# Designing a minibinder against CheW

The target is CheW from Chloroflexales, an adaptor protein that links chemoreceptors to the kinase CheA in bacterial chemotaxis. The site lies mostly on its beta strands, where a hydrophobic patch is bordered by charged side chains, many of them acidic.

Target sequence: MSNTEATTSDIIVTFRIGRQYYALPLDAVSQVVRLPDLTDIAGATATLAGMLNLRGTFLPVIDGHALMGVTSGYALDSSILVIALDGAPALGLLADEVDAVEQIPATGISELINSAPFVSGIMRDSERSVILLDPRILHMSIADSR

The binder has 73 residues and meets this surface with its N-terminal loop, helix 1 and helix 3.

Starting binder sequence: MKLSEKAIGQFIDVYNRVKAAKENGESVEVFKEFEKEILEYLKKHRKEGTPESEFFIIAYEALLRKVRRKINQ

Here is the predicted structure of the unmutated complex.
């Protein structure tokens, strides 16, 4: 039975990187900021776009295109989803467009075999597939710098 | 950002009603009513200037674009 009251455990933020839709748990997203606020630094990894200055705390920002193997530049309307772990901002994820806040459908989440470690599943509706990301494993992938 | 549960619920309600209307092939007049409702939410959030309201501005603008595509087909 779907939850008709809004709770953060059933709620996701959907966004697009390239032509594919992705989601994060809403309670893992502490803020959404627009691309022009990004500060570049020297020495970033292949998947690191730069650093975000969030009120004096610098957070690494993953380049969503690099992470997902998309070859293109970003539009000016691109956004960074600021991901919090244990109540504290930890990283940003640069995406082409933030799409919506949605409930996970009653049909649920399916496994996606042979996917990257940071993929926790997939869900579908009549128009698209949405790949769910695990924010903790995504954060660990920065530390590995692979 | 700590999003208000009331504001989250309001967005999800509108989002789900728009989605159902698209799936049911509802008339342009129905989508024009959604446009009015979404614009009222945007007006409210644009007055606030908080990280919470910025999130909802982004989300309602994305929903508004979807609704307007249906109106203009």
């Amino acid at each position: 039975m779907s939850n008709t009251e809004a709770t953060t455990s059933d709620i996701i933020v959907t966004f697009r990187i390239g032509r594919q839709y992705y989601a994060l748990p809403l309670d893992a997203v502490s803020q959404v900021v627009r691309l022009p606020d990004l500060t570049d630094i020297a020495g970033a990894t292949a998947t690191l776009a730069g650093m975000l200055n969030l009120r004096g705390t610098f957070l690494p920002v993953i380049d969503g295109h690099a992470l997902m193997g998309v070859t293109s530049g970003y539009a000016l309307d691109s956004s960074i989803l600021v991901i919090a772990l244990d109540g504290a901002p930890a990283l940003g994820l640069l995406a082409d467009e933030v799409d919506a806040v949605e409930q996970i459908p009653a049909t649920g989440i399916s496994e996606l075999i042979n996917s990257a470690p940071f993929v926790s599943g997939i869900m579908r509706d009549s128009e698209r597939s949405v790949i769910l990301l695990d924010p903790r494993i995504l954060h660990m992938s920065i530390a590995d710098s692979r | 950002m700590k999003l208000s549960e009331k504001a989250i619920g309001q967005f999800i309600d509108v989002y789900n009603r728009v989605k159902a209307a698209k799936e049911n092939g509802e008339s342009v007049e129905v989508f024009k009513e959604f446009e009015k409702e979404i614009l009222e939410y945007l007006k409210k959030h644009r007055k606030e200037g908080t990280p919470e309201s910025e999130f909802f501005i982004i989300a309602y603008e994305a929903l508004l674009r979807k609704v307007r595509r249906k109106i203009n087909q």

All structures and binding effects here are computed, and only experiments could confirm them. Each trial makes one or more swaps in the reference, meaning the best binder so far, and is judged against it.

1. E5->Y/K19->S changes helix 1 in two places. Binder E5 only grazes target A6, while K19 lies against target D125 and forms a salt bridge with it. The predicted effect is strongly negative, and the variant has no reliable placement on CheW. Losing the charge pair may contribute, but the two swaps cannot be judged separately.

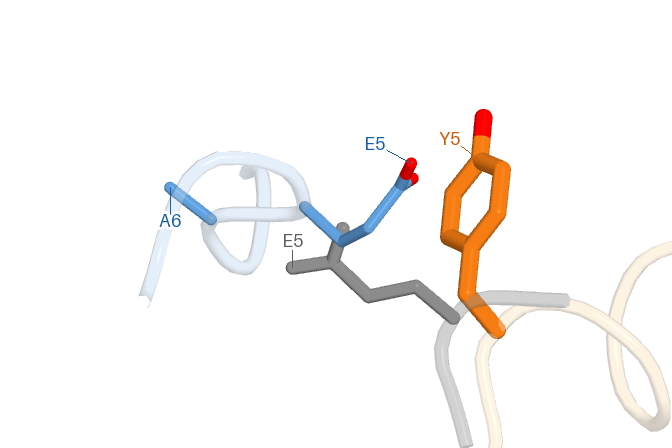
E5->Y near target E5 and A6, with the old side chain in gray, the new one in orange and target residues in blue. In every panel, a dashed line is a polar contact in that particular model; only those that persist from model to model count as bonds in the text.

2. K19->Q alters only the lysine that pairs with target D125. The swap is predicted to be damaging, and the binding arrangement becomes uncertain. Glutamine is polar but uncharged, so the starting design may depend on this attraction to help hold its position.

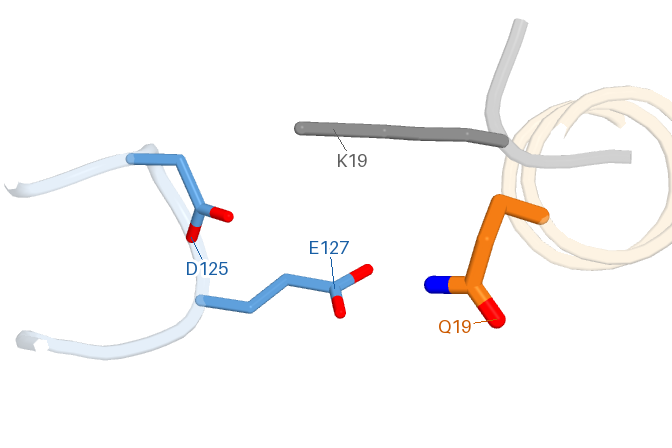
K19->Q beside target D125 and E127.

3. I8->L replaces a helix 1 isoleucine that rests on target L26. The predicted effect is large and negative, with no dependable complex to inspect. Both side chains are hydrophobic and equal in size, which suggests that the position of the branch matters here.

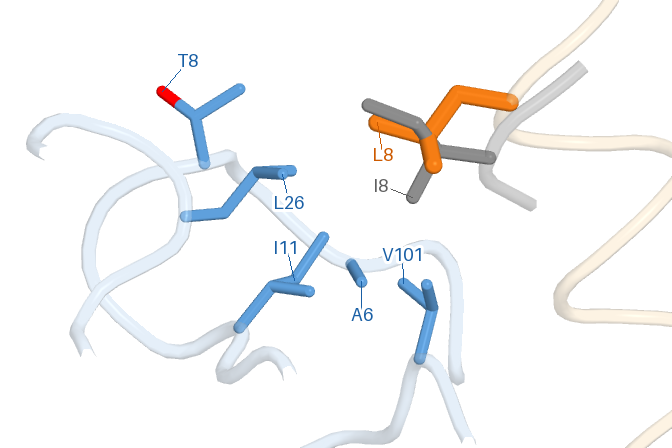
I8->L among target A6, T8, I11, L26 and V101.

4. L3->Y changes a leucine in the N-terminal loop that also touches target L26. This is predicted to be highly advantageous, and the variant becomes the reference. The tyrosine keeps that contact, reaches target V29 and hydrogen bonds to the backbone of target V29 and S30. A ring that covers hydrophobic surface, combined with directional polar bonds, probably helps anchor the loop.

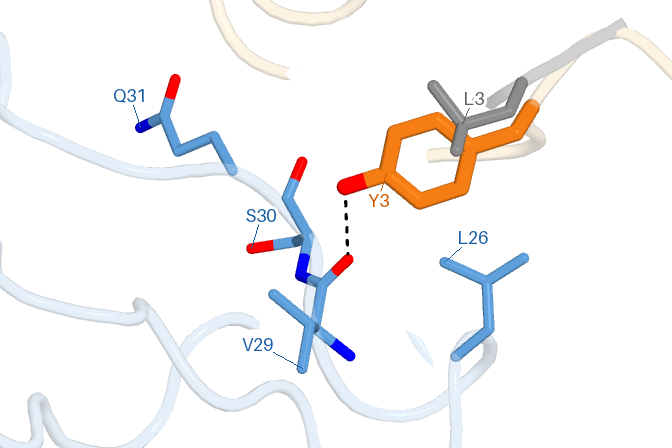
L3->Y with target L26, V29, S30 and Q31.

5. F55->H alters a helix 3 residue nestled among target V13, L26, V32 and V101. The swap is predicted to be severely damaging, and no convincing bound arrangement emerges. Histidine is smaller and more polar, and this patch likely offers its ring nitrogens little in exchange for the water they would give up.

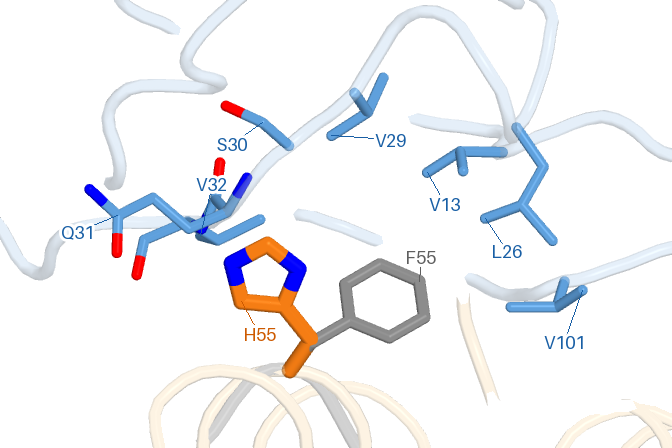
F55->H, overlaid on the reference pose, with target V13, L26, V32 and V101.

6. Y3->A/E61->Y replaces the loop tyrosine, which engages target L26, V29 and S30, and a helix 3 glutamate paired with target R34. Together they have a strongly negative predicted effect, leaving the binder's position unresolved. Removal of the ring and loss of the salt bridge are both plausible causes.

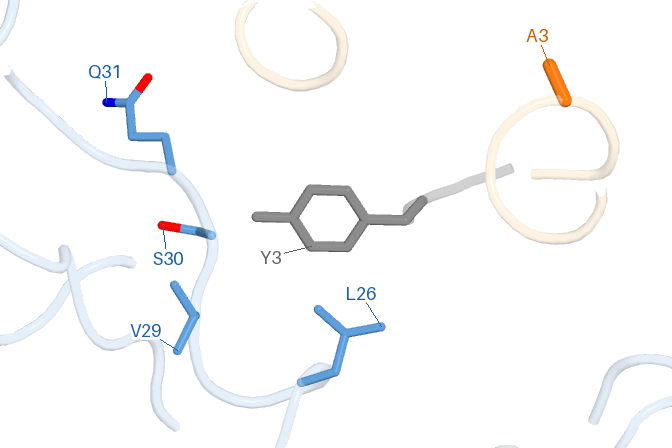
Y3->A, overlaid on the reference pose, near target L26, V29, S30 and Q31.

7. I58->Y changes a helix 3 isoleucine seated against target V32, R34 and V98. Heavy damage is predicted, and the new contacts cannot be assigned reliably. A long, rigid tyrosine may not fit where the helix lies close to the strands.

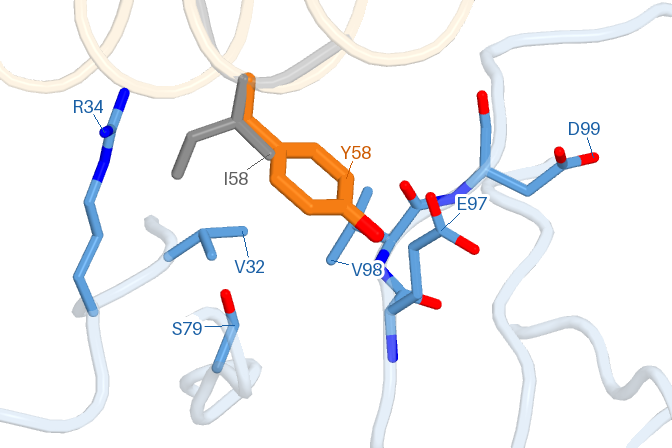
I58->Y, superimposed on the reference pose, with target V32, R34, S79 and V98.

8. K19->L returns to the lysine that forms a salt bridge with target D125. The swap is predicted to be tolerated, and the reference stays as it is. Leucine makes no lasting contact with CheW, so the bridge appears dispensable in this design. The contrast with trial 2 might reflect support from binder Y3 or leucine's liking for helices, but the contacts do not settle it.

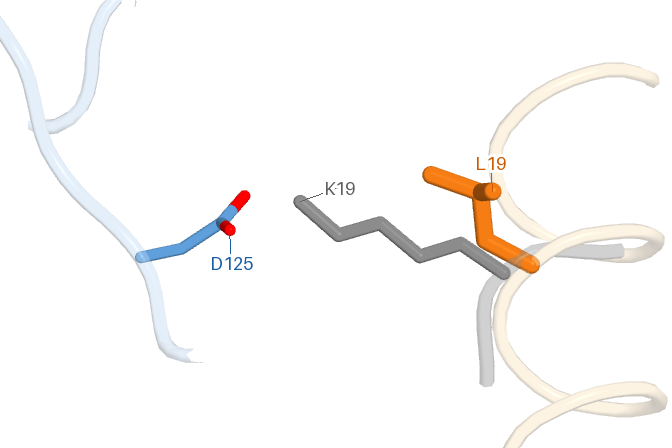
K19->L next to target D125.

9. Y15->F removes the hydroxyl from a helix 1 tyrosine that lies on target A100 and E102 and hydrogen bonds to the latter. The predicted effect is negative. The ring keeps its packing, but the hydrogen bond disappears, as does the contact between binder P51 and target Q31. The hydroxyl seems to contribute something that the ring alone cannot.

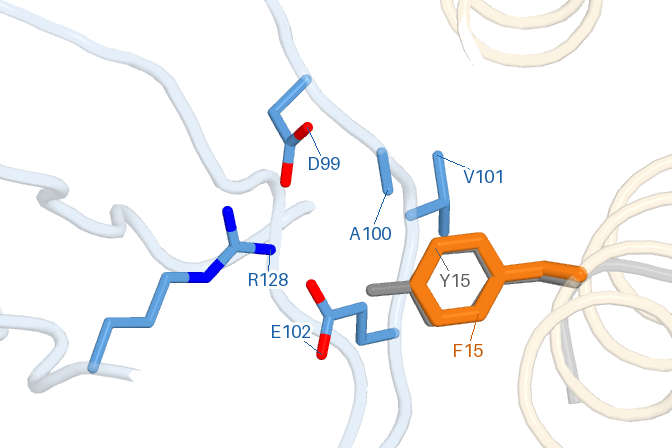
Y15->F with target A100, V101, E102 and R128.

10. F55->Y/A59->R changes two helix 3 residues. Binder F55 sits on target V13, L26, V32 and V101, whereas A59 just brushes target D99. The pair is predicted to be very damaging and yields no trustworthy complex. Burying a hydroxyl in the hydrophobic patch could be costly, in line with the histidine result, although the bulky arginine may also be responsible.

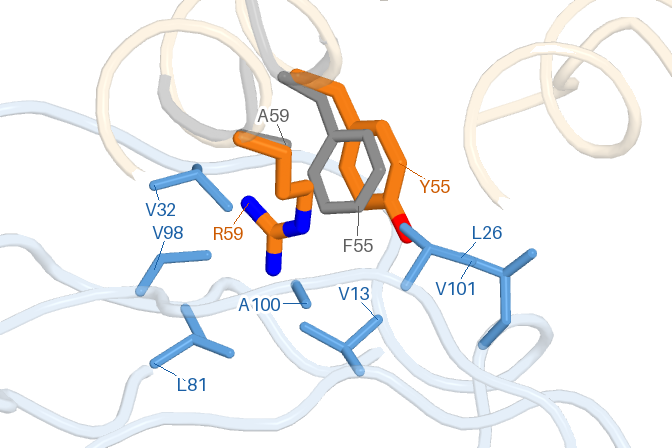
F55->Y/A59->R, overlaid on the reference pose, with target V13, L26, V32, V98 and V101.

11. E61->V replaces the glutamate paired with target R34, this time as a single swap. Its predicted effect is negative. Valine finds no consistent partner on CheW, suggesting that this position benefits from the reach and negative charge needed to meet the arginine.

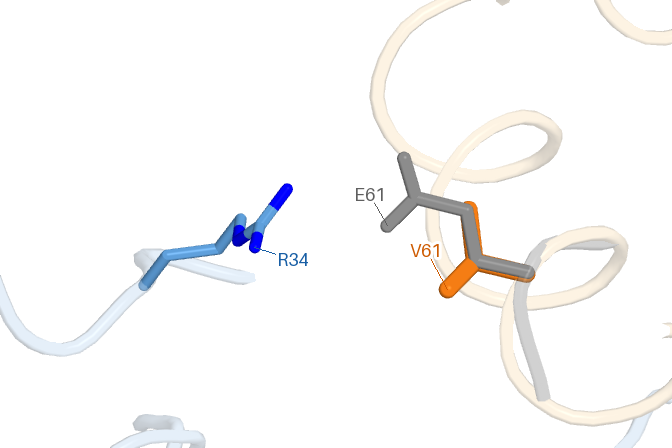
E61->V beside target R34.

12. F11->G removes a helix 1 ring that lies over target A100 and V101. The predicted effect is neutral, and the swap is not carried forward. Glycine retains only a glancing contact with target V101. Losing a large side chain for a poor helix former would often be costly, and the contacts do not explain why it makes so little difference here.

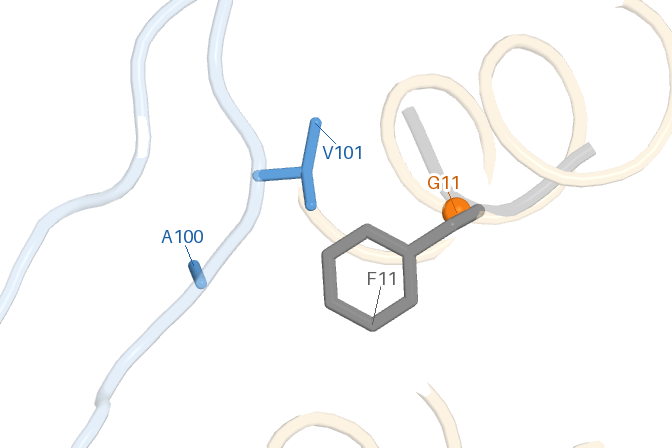
F11->G with target A100 and V101.

13. Y3->L/A62->H restores the original loop leucine in place of the tyrosine on target L26, V29 and S30, and changes a helix 3 alanine touching target D99. The predicted effect is sharply negative, with no well-defined placement. Undoing the gain of trial 4 could account for much of this, so the histidine's share is unclear.

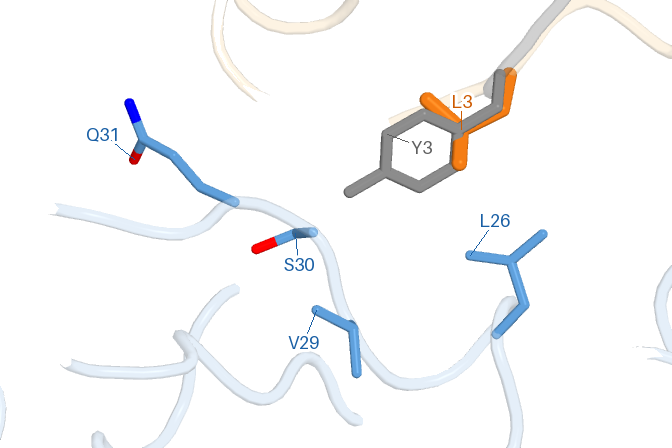
Y3->L near target L26, V29, S30 and Q31.

14. M1->S/A62->T changes the first residue, which rests on target S30 and Q31, and the alanine against target D99. The combination is predicted to be advantageous and becomes the reference. Binder S1 touches target T8 and makes a backbone hydrogen bond to target D27. Binder T62 lies against target E97 and D99 and hydrogen bonds to the backbone of target V98. Elsewhere, binder K2 now touches target S30 and bonds to its backbone, while binder E23 comes near the like-charged target E127. The added bonds may outweigh that repulsion, though neither swap can take the credit alone.

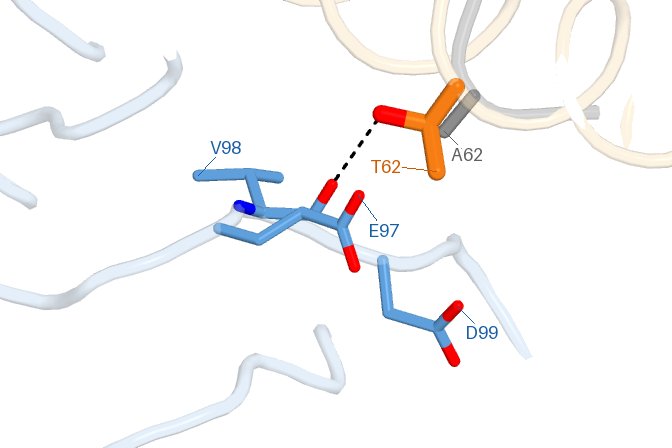
A62->T with target E97, V98 and D99.

15. Y15->Q replaces the tyrosine that covers target A100 and E102 and hydrogen bonds to E102. This is predicted to be damaging. Glutamine still touches target A100 and bonds to the backbone of target V101, but it no longer engages E102. Binder K2 also loses its bond to target S30, binder F11 its contact with target A100, and binder K19 its bridge to target D125. Taken with trial 9, this suggests that the position needs both ring and hydroxyl.

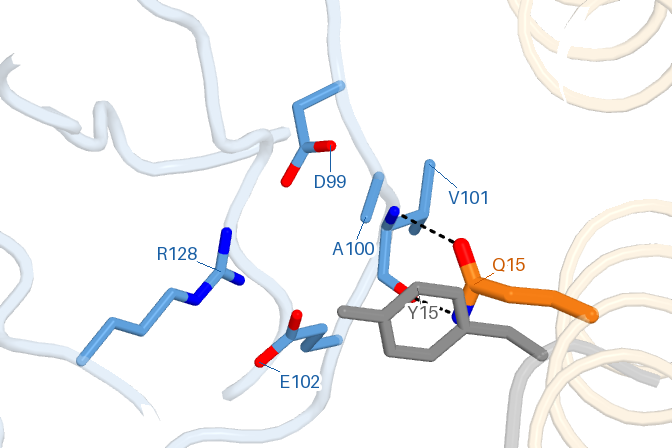
Y15->Q alongside target A100, V101, E102 and R128.

16. K2->W changes the loop lysine that touches target S30 and bonds to its backbone. The predicted effect is positive, making this variant the reference. Tryptophan spreads across target D27, S30, A84 and G87 and hydrogen bonds to the backbone of D27. Its broad ring probably helps by covering surface that the slender lysine leaves open.

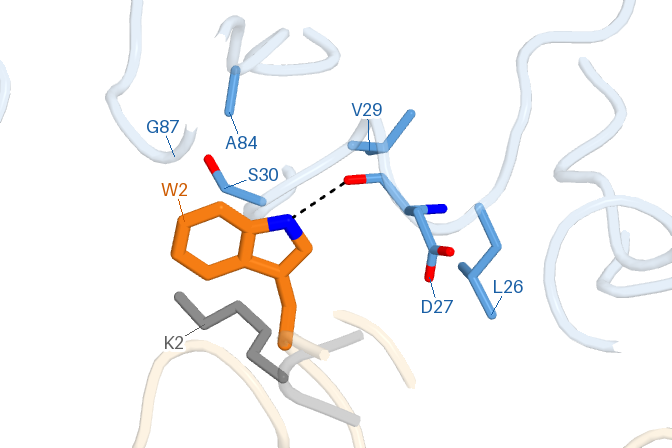
K2->W with target D27, S30, A84 and G87.

17. W2->Y puts a smaller aromatic residue where tryptophan meets target D27, S30, A84 and G87. It is predicted to be tolerated, and the reference keeps tryptophan. Tyrosine still lies on target D27, S30 and A84, without the hydrogen bond or the G87 contact. The shared aromatic packing therefore looks like the useful feature.

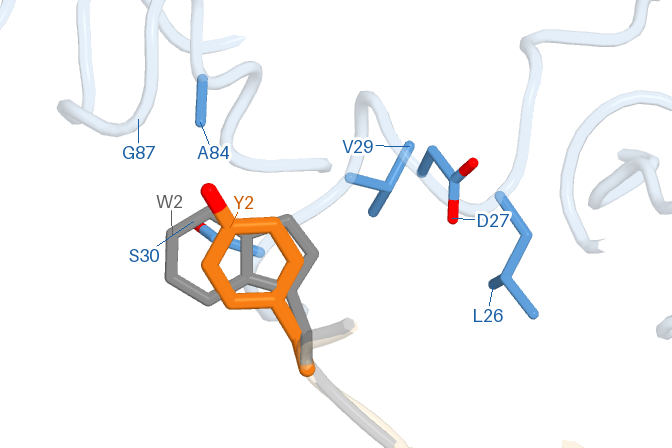
W2->Y near target D27, S30, A84 and G87.

18. A59->Y enlarges the helix 3 alanine that scarcely reaches target D99. Essentially no change is predicted, so the reference stands. The tyrosine lies along target V98, D99, A100 and V101 and bonds to the backbone of target T14. Binder I8, I58 and T62 gain contacts with target V101, V33 and V98, respectively. However, binder Y15 loses its hydrogen bond to target E102, binder E54 its bridge to target R34, and binder F55 its contact with target L26. The gains and losses may simply cancel.

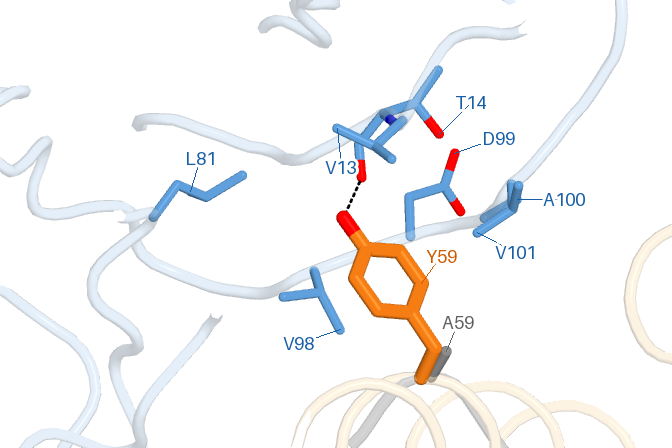
A59->Y with target T14, V98, D99, A100 and V101.

19. W2->N/T62->M replaces the tryptophan on target D27, S30, A84 and G87, and the threonine that touches target E97 and D99 and bonds to target V98. The pair is predicted to be highly damaging. Asparagine touches only target S30. Methionine keeps the threonine's packing partners but lacks its backbone bond, and binder R65 loses its salt bridge to target E97. Both regions appear to suffer, and their shares of the loss cannot be separated.

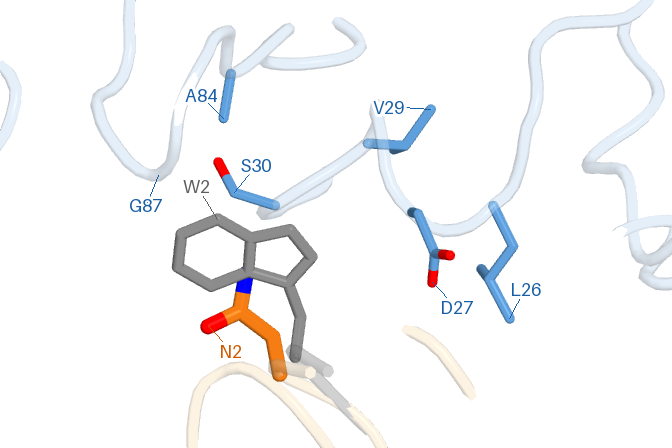
W2->N among target D27, S30, A84 and G87.

The best design overall comes from trial 16 and carries M1->S/K2->W/L3->Y/A62->T. Relative to the start, the predicted effect is strongly positive, and the interface is modelled with confidence.

Final binder sequence: SWYSEKAIGQFIDVYNRVKAAKENGESVEVFKEFEKEILEYLKKHRKEGTPESEFFIIAYETLLRKVRRKINQ

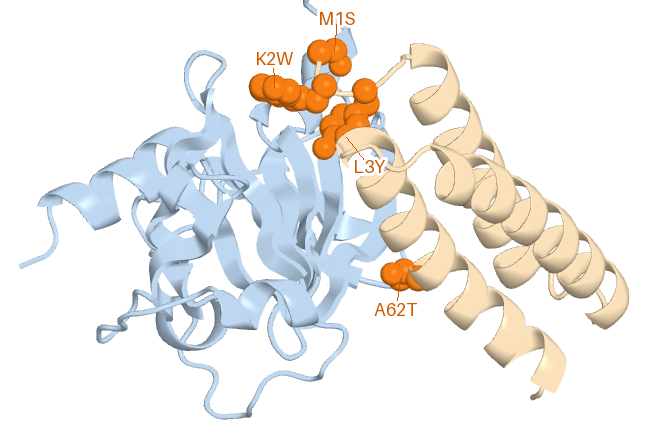
The final complex, with CheW in pale blue, the binder in pale orange and the side chains that differ from the start as orange spheres.

At the center of this site, the predictions favor closely fitting hydrophobic side chains. Binder F55 suits the patch formed by target V13, L26, V32 and V101, with isoleucines at binder positions 8 and 58 on either side. In the N-terminal loop, they favor tyrosine at position 3, bonded to the target backbone around V29 and S30, and tryptophan or tyrosine at position 2. Binder S1 and T62 are favored as a pair.

Around the rim, the predictions favor tyrosine at binder position 15 for target E102, and glutamate at 61 for target R34. Binder E54, K22, R65 and K66 also meet opposite charges, though none is swapped here. Binder F11 and A59, and K19 once Y3 is present, each tolerate a substitution without gain. The changes to avoid, as predicted, are adding polarity at position 55, altering the shape of 8 or enlarging 58, stripping the loop of its aromatic rings, and removing the polar groups at 15 or 61.